Mutations in a minibinder against a Rhizobiaceae helix-turn-helix protein

The starting design, a 91-residue minibinder, lay with its first two helices against a helix-turn-helix domain-containing protein from Rhizobiaceae. All structures and outcomes here came from computation, and no affinity was measured.

Target: MTFTLVSMKTLAEHMSETKTRDQALADKVECDRSMITKIRLGQATPSLPLAVRISRQTGVPIESLIPVREGAPQ

Starting design: DESPFDELADEIQRLIRKHRDNPDARELLKSLRRKVLRTALEKGTDNARSLEELYRQISEDLRALREKNPDVFREFMRAFRRILRRAKAQQ

Here is the predicted structure of the unmutated complex.
């Protein structure tokens, strides 16, 4: 489908569209705000359990939160 | 916070990179990875029962992988069985 070929919605896009602050999501998924910030900025990849909680809370596709990796994760 | 599903998804990622020059295997592995992630989302990430549910749900994908690239299929099954054994030992 054309929508899928353009892009998967990212956490950053979702939070911008819904005006969700990092702390608000962090509270809901029970992790540190700094971890949400890093995930939103693409600076960290969540563990699968955290990615599940984020995906359930936000509707962001889990594949977007744990993308196919081409290099070493940070 | 590492789960059996984390380990399995990582193994599939490794296979995708290892076999990047085989587009049929790569696409089947991406589809398989998507199902691993979706099963974790639907069933939870931390028990052998969820891995057994995954195995039932991916049986057709595994059949296709075996047909298209039996070496990749054997690599995946070795990892999957090891991970499942470990998860059963932890209950």

Binder F5, D6, L37, A40 and T45 surrounded target L48. Binder R34 and L41 met the target's helices at E63, V52 and R56, while binder Q13, I16, R17 and R33 held the target's tail from I66 to R69. Each variant was made from the baseline, the best design up to that point, and every mutation was in the binder.

Variant 1. Q13→E and R33→N replaced two residues that packed against target V68 and hydrogen-bonded to the tail's backbone. The prediction was greatly reduced binding. No reliable complex emerged, possibly because glutamate cannot donate hydrogen bonds as glutamine does and asparagine lacks arginine's reach.

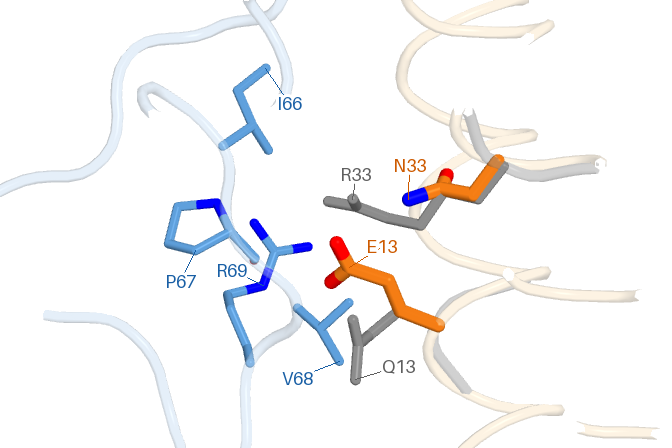
R33→N and Q13→E overlaid on the baseline pose by target I66 to R69, with old side chains gray, new ones orange and target residues blue. These views use one predicted model apiece and draw its polar contacts as dashes; only those that persist from model to model count as bonds in the text.

Variant 2. D6→E, Q13→L, R33→Y and R34→M altered contacts with target L48, the tail and E63. Against the baseline, predicted binding was far inferior. The binder's placement was uncertain; lost hydrogen bonds to the tail may have contributed, but no mutation was isolated.

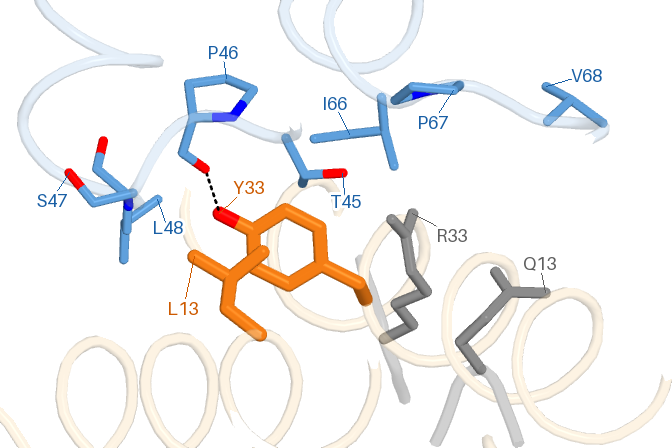
R33→Y and Q13→L with target T45 to L48 and I66 to V68.

Variant 3. E42→W replaced a residue that grazed target R56, and T45→V one that rested on target L48 and P49. Predicted binding went down sharply. With no dependable pose, the lost negative charge, the added bulk and the missing threonine hydroxyl all remained possible causes.

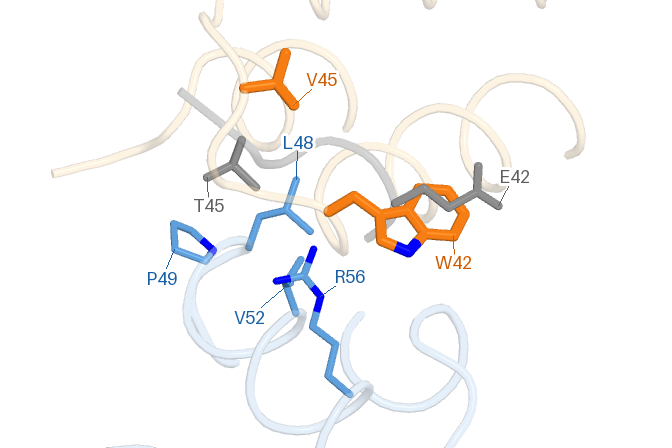
T45→V and E42→W overlaid on the baseline pose by target L48, P49, V52 and R56.

Variant 4. F5→L changed a contact with target L48, R34→K and R38→L changed residues beside target E63, and E42→R one near target R56. The set was expected to weaken the complex greatly. Docking was unresolved, perhaps because positive charge was removed near an acid and added near a base.

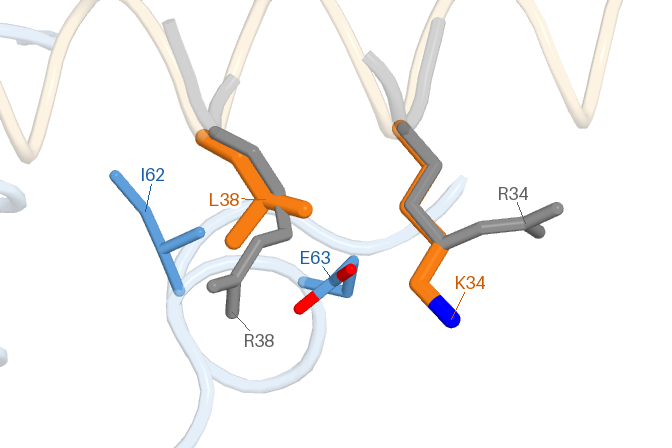
R34→K and R38→L overlaid on the baseline pose by target I62 and E63.

Variant 5. Q13→N shortened a residue that touched target V68 and hydrogen-bonded to the R69 backbone, while N47→S changed a loop residue with no lasting target contact. The computed call was essentially no change, and the baseline stayed. N13 only brushed target V68 and R69, suggesting that the glutamine's contacts were dispensable in this setting.

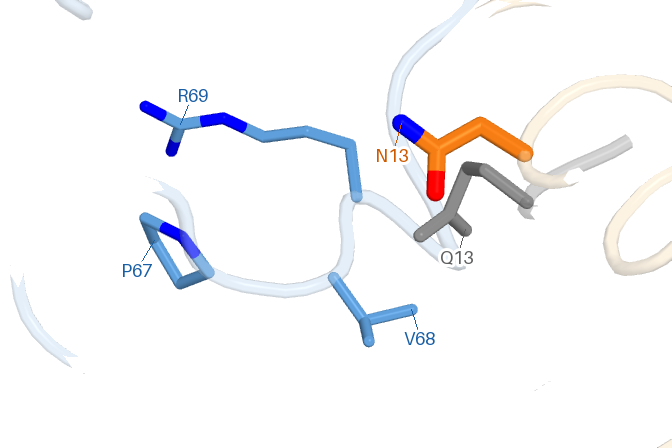
Q13→N with target P67, V68 and R69.

Variant 6. D6→I, Q13→R, R33→W and R38→Y replaced residues facing target L48, the tail and E63. With these, predicted binding weakened greatly. No credible arrangement was found, and crowding could not be separated from the loss of polar groups.

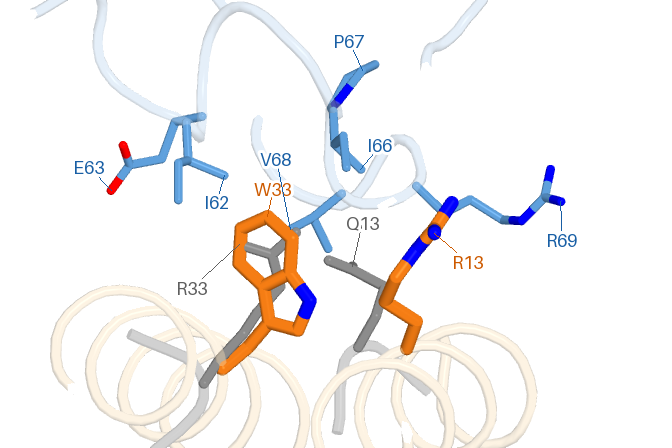
R33→W and Q13→R with target I62, E63 and I66 to R69.

Variant 7. F5→H replaced a phenyl ring that lay against target L48. The prediction was reduced binding. The pose became uncertain, plausibly because a small, polar imidazole was a poor partner for leucine.

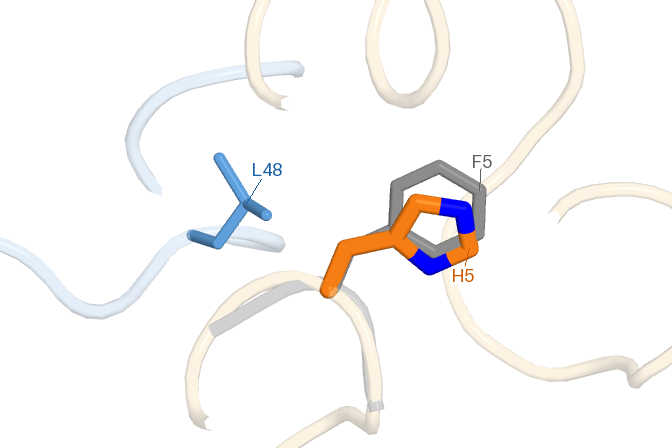
F5→H with target L48.

Variant 8. G44→K added a side chain to a loop position that barely reached target R56. Its modelled binding was far inferior to the baseline's. No trustworthy complex formed; lysine may have repelled the arginine, or the loop may have needed glycine's backbone freedom.

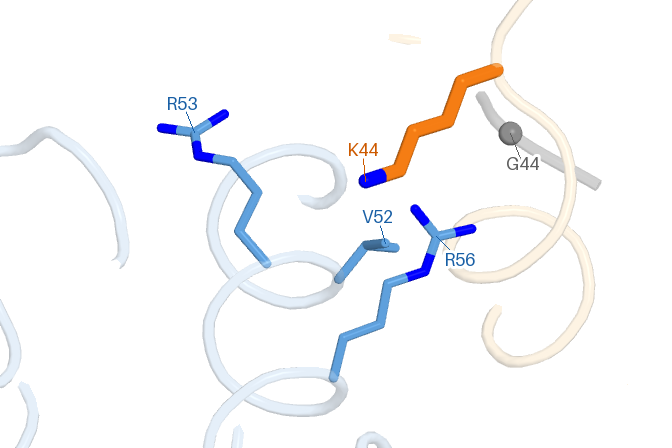
G44→K overlaid on the baseline pose by target V52, R53 and R56.

Variant 9. R38→L, now alone, removed an arginine in slight contact with target E63. Predicted binding fell steeply, and the binder could not be placed reliably. So light a contact hardly explained this, although attraction between opposite charges can act without close packing.

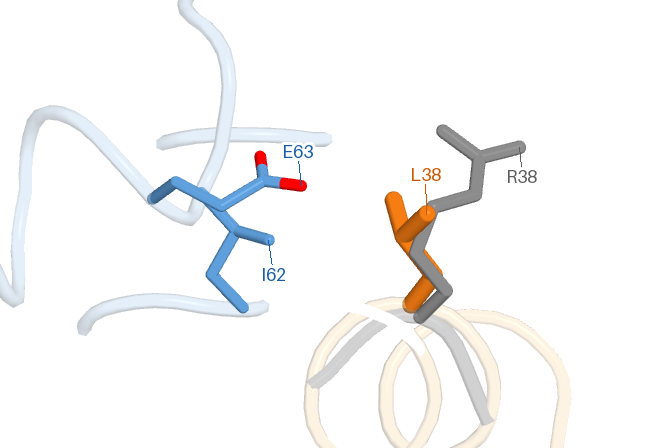
R38→L overlaid on the baseline pose by target I62 and E63.

Variant 10. I16→E replaced a hydrophobic contact with target V68, and R34→Q neutralized a residue lying against target E63. The pair was expected to weaken the complex severely. No pose was convincing, consistent with a mismatch between carboxylate and valine, lost attraction to the glutamate, or both.

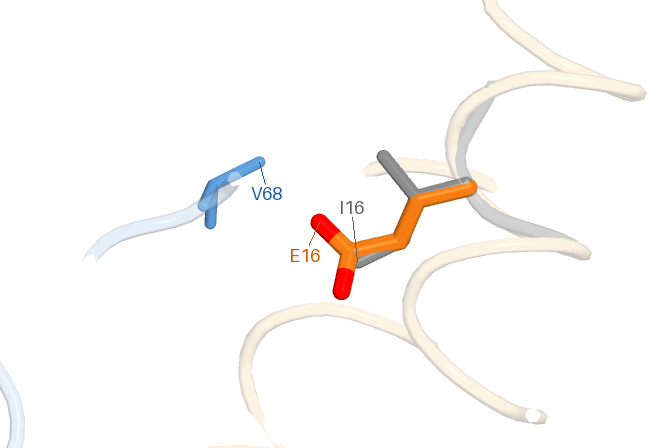
I16→E overlaid on the baseline pose by target V68.

Variant 11. L37→Q changed a residue touching target L48 and E63, and R38→I changed its neighbor at the edge of that glutamate. The computed call was a large loss, with docking left unsettled. Removing R38 might have sufficed, as in variant 9, so the glutamine's effect was unknown.

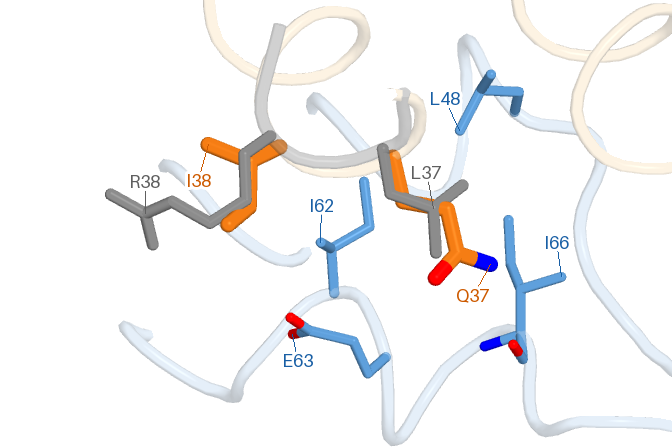
L37→Q and R38→I overlaid on the baseline pose by target L48, I62, E63 and I66.

Variant 12. R33→H replaced the arginine that hydrogen-bonded to the backbone of target I66 and P67, and L41→V shortened a residue lying on target V52 and R56. E11→A and L54→A changed positions without stable target contacts. With these four, predicted binding improved, and the variant became the baseline. H33 touched only target V68. V41 kept the backbone hydrogen bond to target R56 and, along with binder L37, now met target I62. Binder Q13 lost its packing against the tail, and binder R17 its hydrogen bond there. Smaller side chains may have let helix 2 settle onto the hydrophobic isoleucine, but no single mutation could be credited.

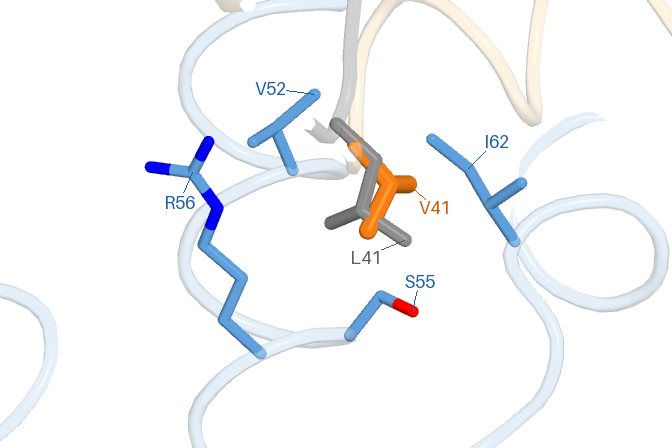
L41→V with target V52, S55, R56 and I62.

Variant 13. F5→W enlarged the aromatic side chain against target L48. The prediction was enhanced binding, and the mutation was carried forward. W5 still lay on that leucine; binder S3 gained contact with target P49 and binder D6 with target S47, while binder T45 left target L48. Unlike histidine, tryptophan offered a broad nonpolar face, which probably suited this patch.

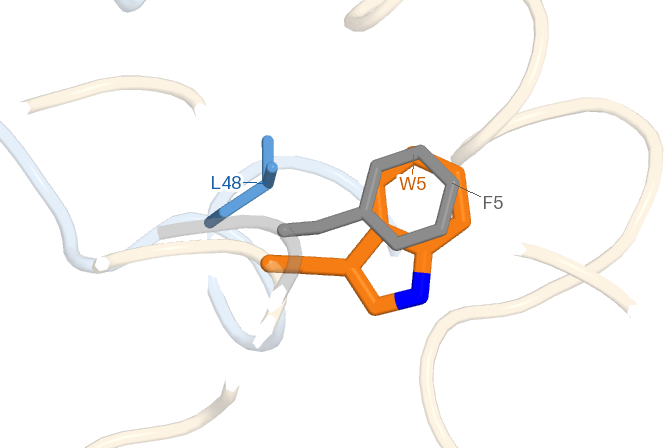
F5→W with target L48.

Variant 14. W5→M and D6→E changed two residues on target L48, of which D6 also touched target S47 and hydrogen-bonded to the L48 backbone. Predicted binding was superior to the baseline's, and both were kept. E6 preserved the aspartate's contacts, whereas M5 only skimmed the leucine. Binder T45 returned to target L48 as binder L37 left it, and binder S3 lost target P49. Binder Q13 regained packing on target R69 but lost a hydrogen bond to the target P67 backbone. These exchanges did not clearly explain the gain, though they showed that position 5 need not be aromatic.

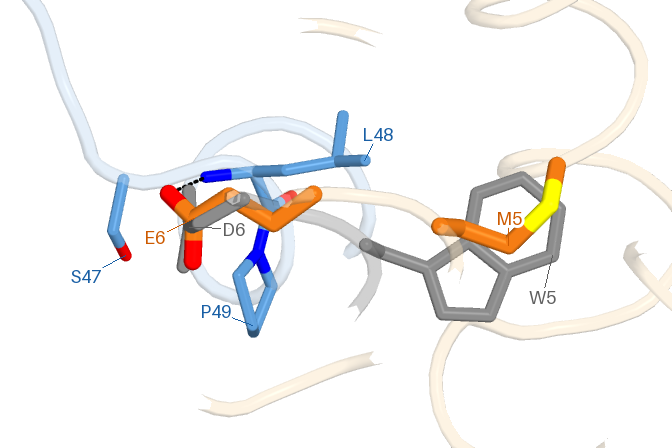
D6→E and W5→M with target S47, L48 and P49.

Variant 15. D21→G changed a loop residue that made no persistent target contact. Predicted binding stayed about level, and the mutation was not adopted. The glycine also stayed clear of the target, which probably explained the tolerance.

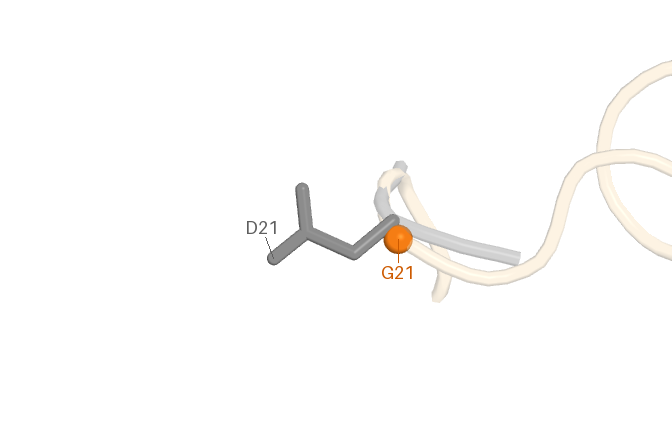
D21→G, with no target residue close enough to draw.

Variant 16. E6→W replaced the partner of target S47 and L48, and R20→Q a residue grazing target E70 and A72. K30→M replaced a lysine salt-bridged to target E70, and L37→P a leucine against target I62 and I66. The set was expected to weaken the complex drastically. No reliable pose remained; proline probably disrupted helix 2, although the lost polar contacts could also have mattered.

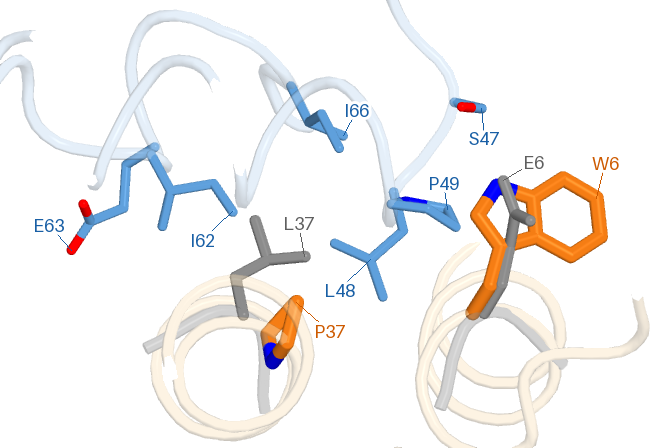
E6→W and L37→P overlaid on the baseline pose by target S47 to P49, I62, E63 and I66.

Variant 17. N22→S altered another loop residue lacking regular target contact. The computed call was no appreciable change, leaving the baseline in place. Serine formed no steady contact either, consistent with a position outside the interface.

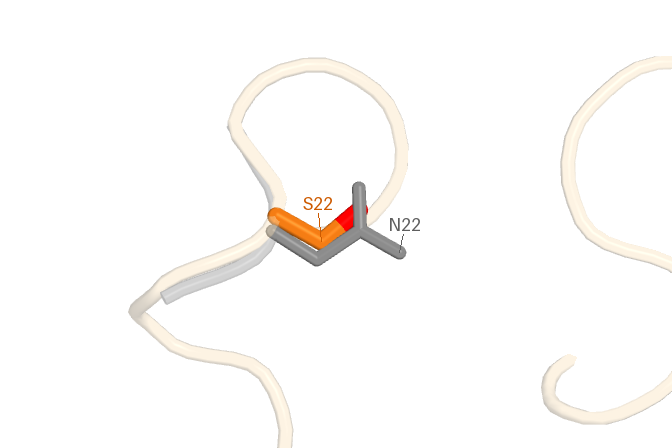
N22→S, with no target residue near enough to show.

Variant 18. E2→M and D46→S removed two acidic loop side chains, neither consistently touching the target. With these, predicted binding held steady, and neither was retained. The replacements were equally uninvolved, suggesting that these charges mattered little.

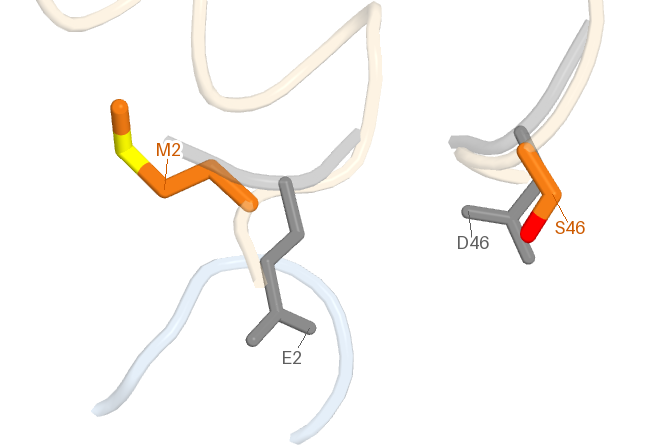
E2→M and D46→S, with no target residue within drawing range.

Variant 19. L37→A truncated the leucine that rested on target I62 and I66. The prediction was greatly reduced binding. A37 still touched target I62 but no longer I66, and binder E27 came close to the like-charged target E70. A methyl group was probably too small to fill the hydrophobic space between the isoleucines.

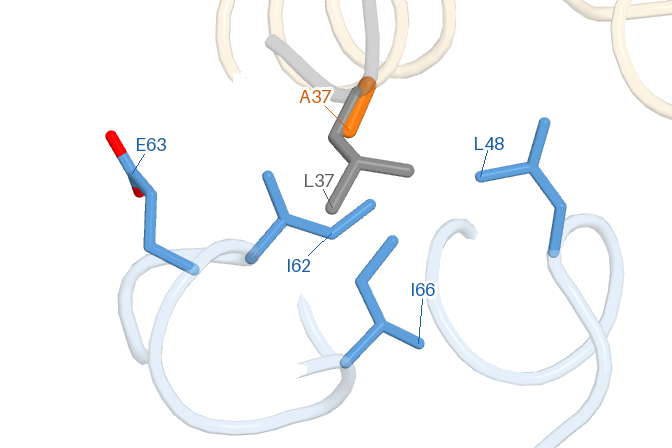
L37→A with target L48, I62, E63 and I66.

The best design was variant 14, which carried F5→M, D6→E, E11→A, R33→H, L41→V and L54→A. Its modelled interface was confident, and its predicted binding was far better than the starting design's.

Final design: DESPMEELADAIQRLIRKHRDNPDARELLKSLHRKVLRTAVEKGTDNARSLEEAYRQISEDLRALREKNPDVFREFMRAFRRILRRAKAQQ

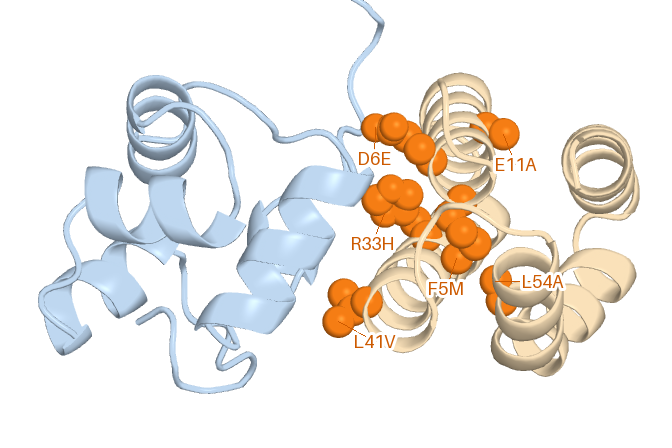
The final complex, with the target pale blue, the binder pale orange and side chains differing from the start as orange spheres.

The predictions favored a hydrophobic center, with binder L37 against target I62 and I66, and binder V41 against target I62 while its backbone hydrogen-bonded to target R56. Binder E6, A40 and T45 enclosed target L48, with E6 bonding to its backbone; at neighboring binder position 5, largely nonpolar side chains fared better than histidine. Along the tail, binder I16 and H33 covered target V68, and binder Q13 hydrogen-bonded to the target R69 backbone, although asparagine had been tolerated earlier.

Positive side chains matched the target's acids: binder R34 and R38 met target E63, R38 through a salt bridge, and binder R26 and K30 formed salt bridges with target E70. Single mutations argued most directly against shrinking binder L37, making R38 hydrophobic, replacing G44 with lysine, or placing histidine at position 5. The predictions were largely indifferent to the changes tried at binder loop positions 2, 21, 22, 46 and 47.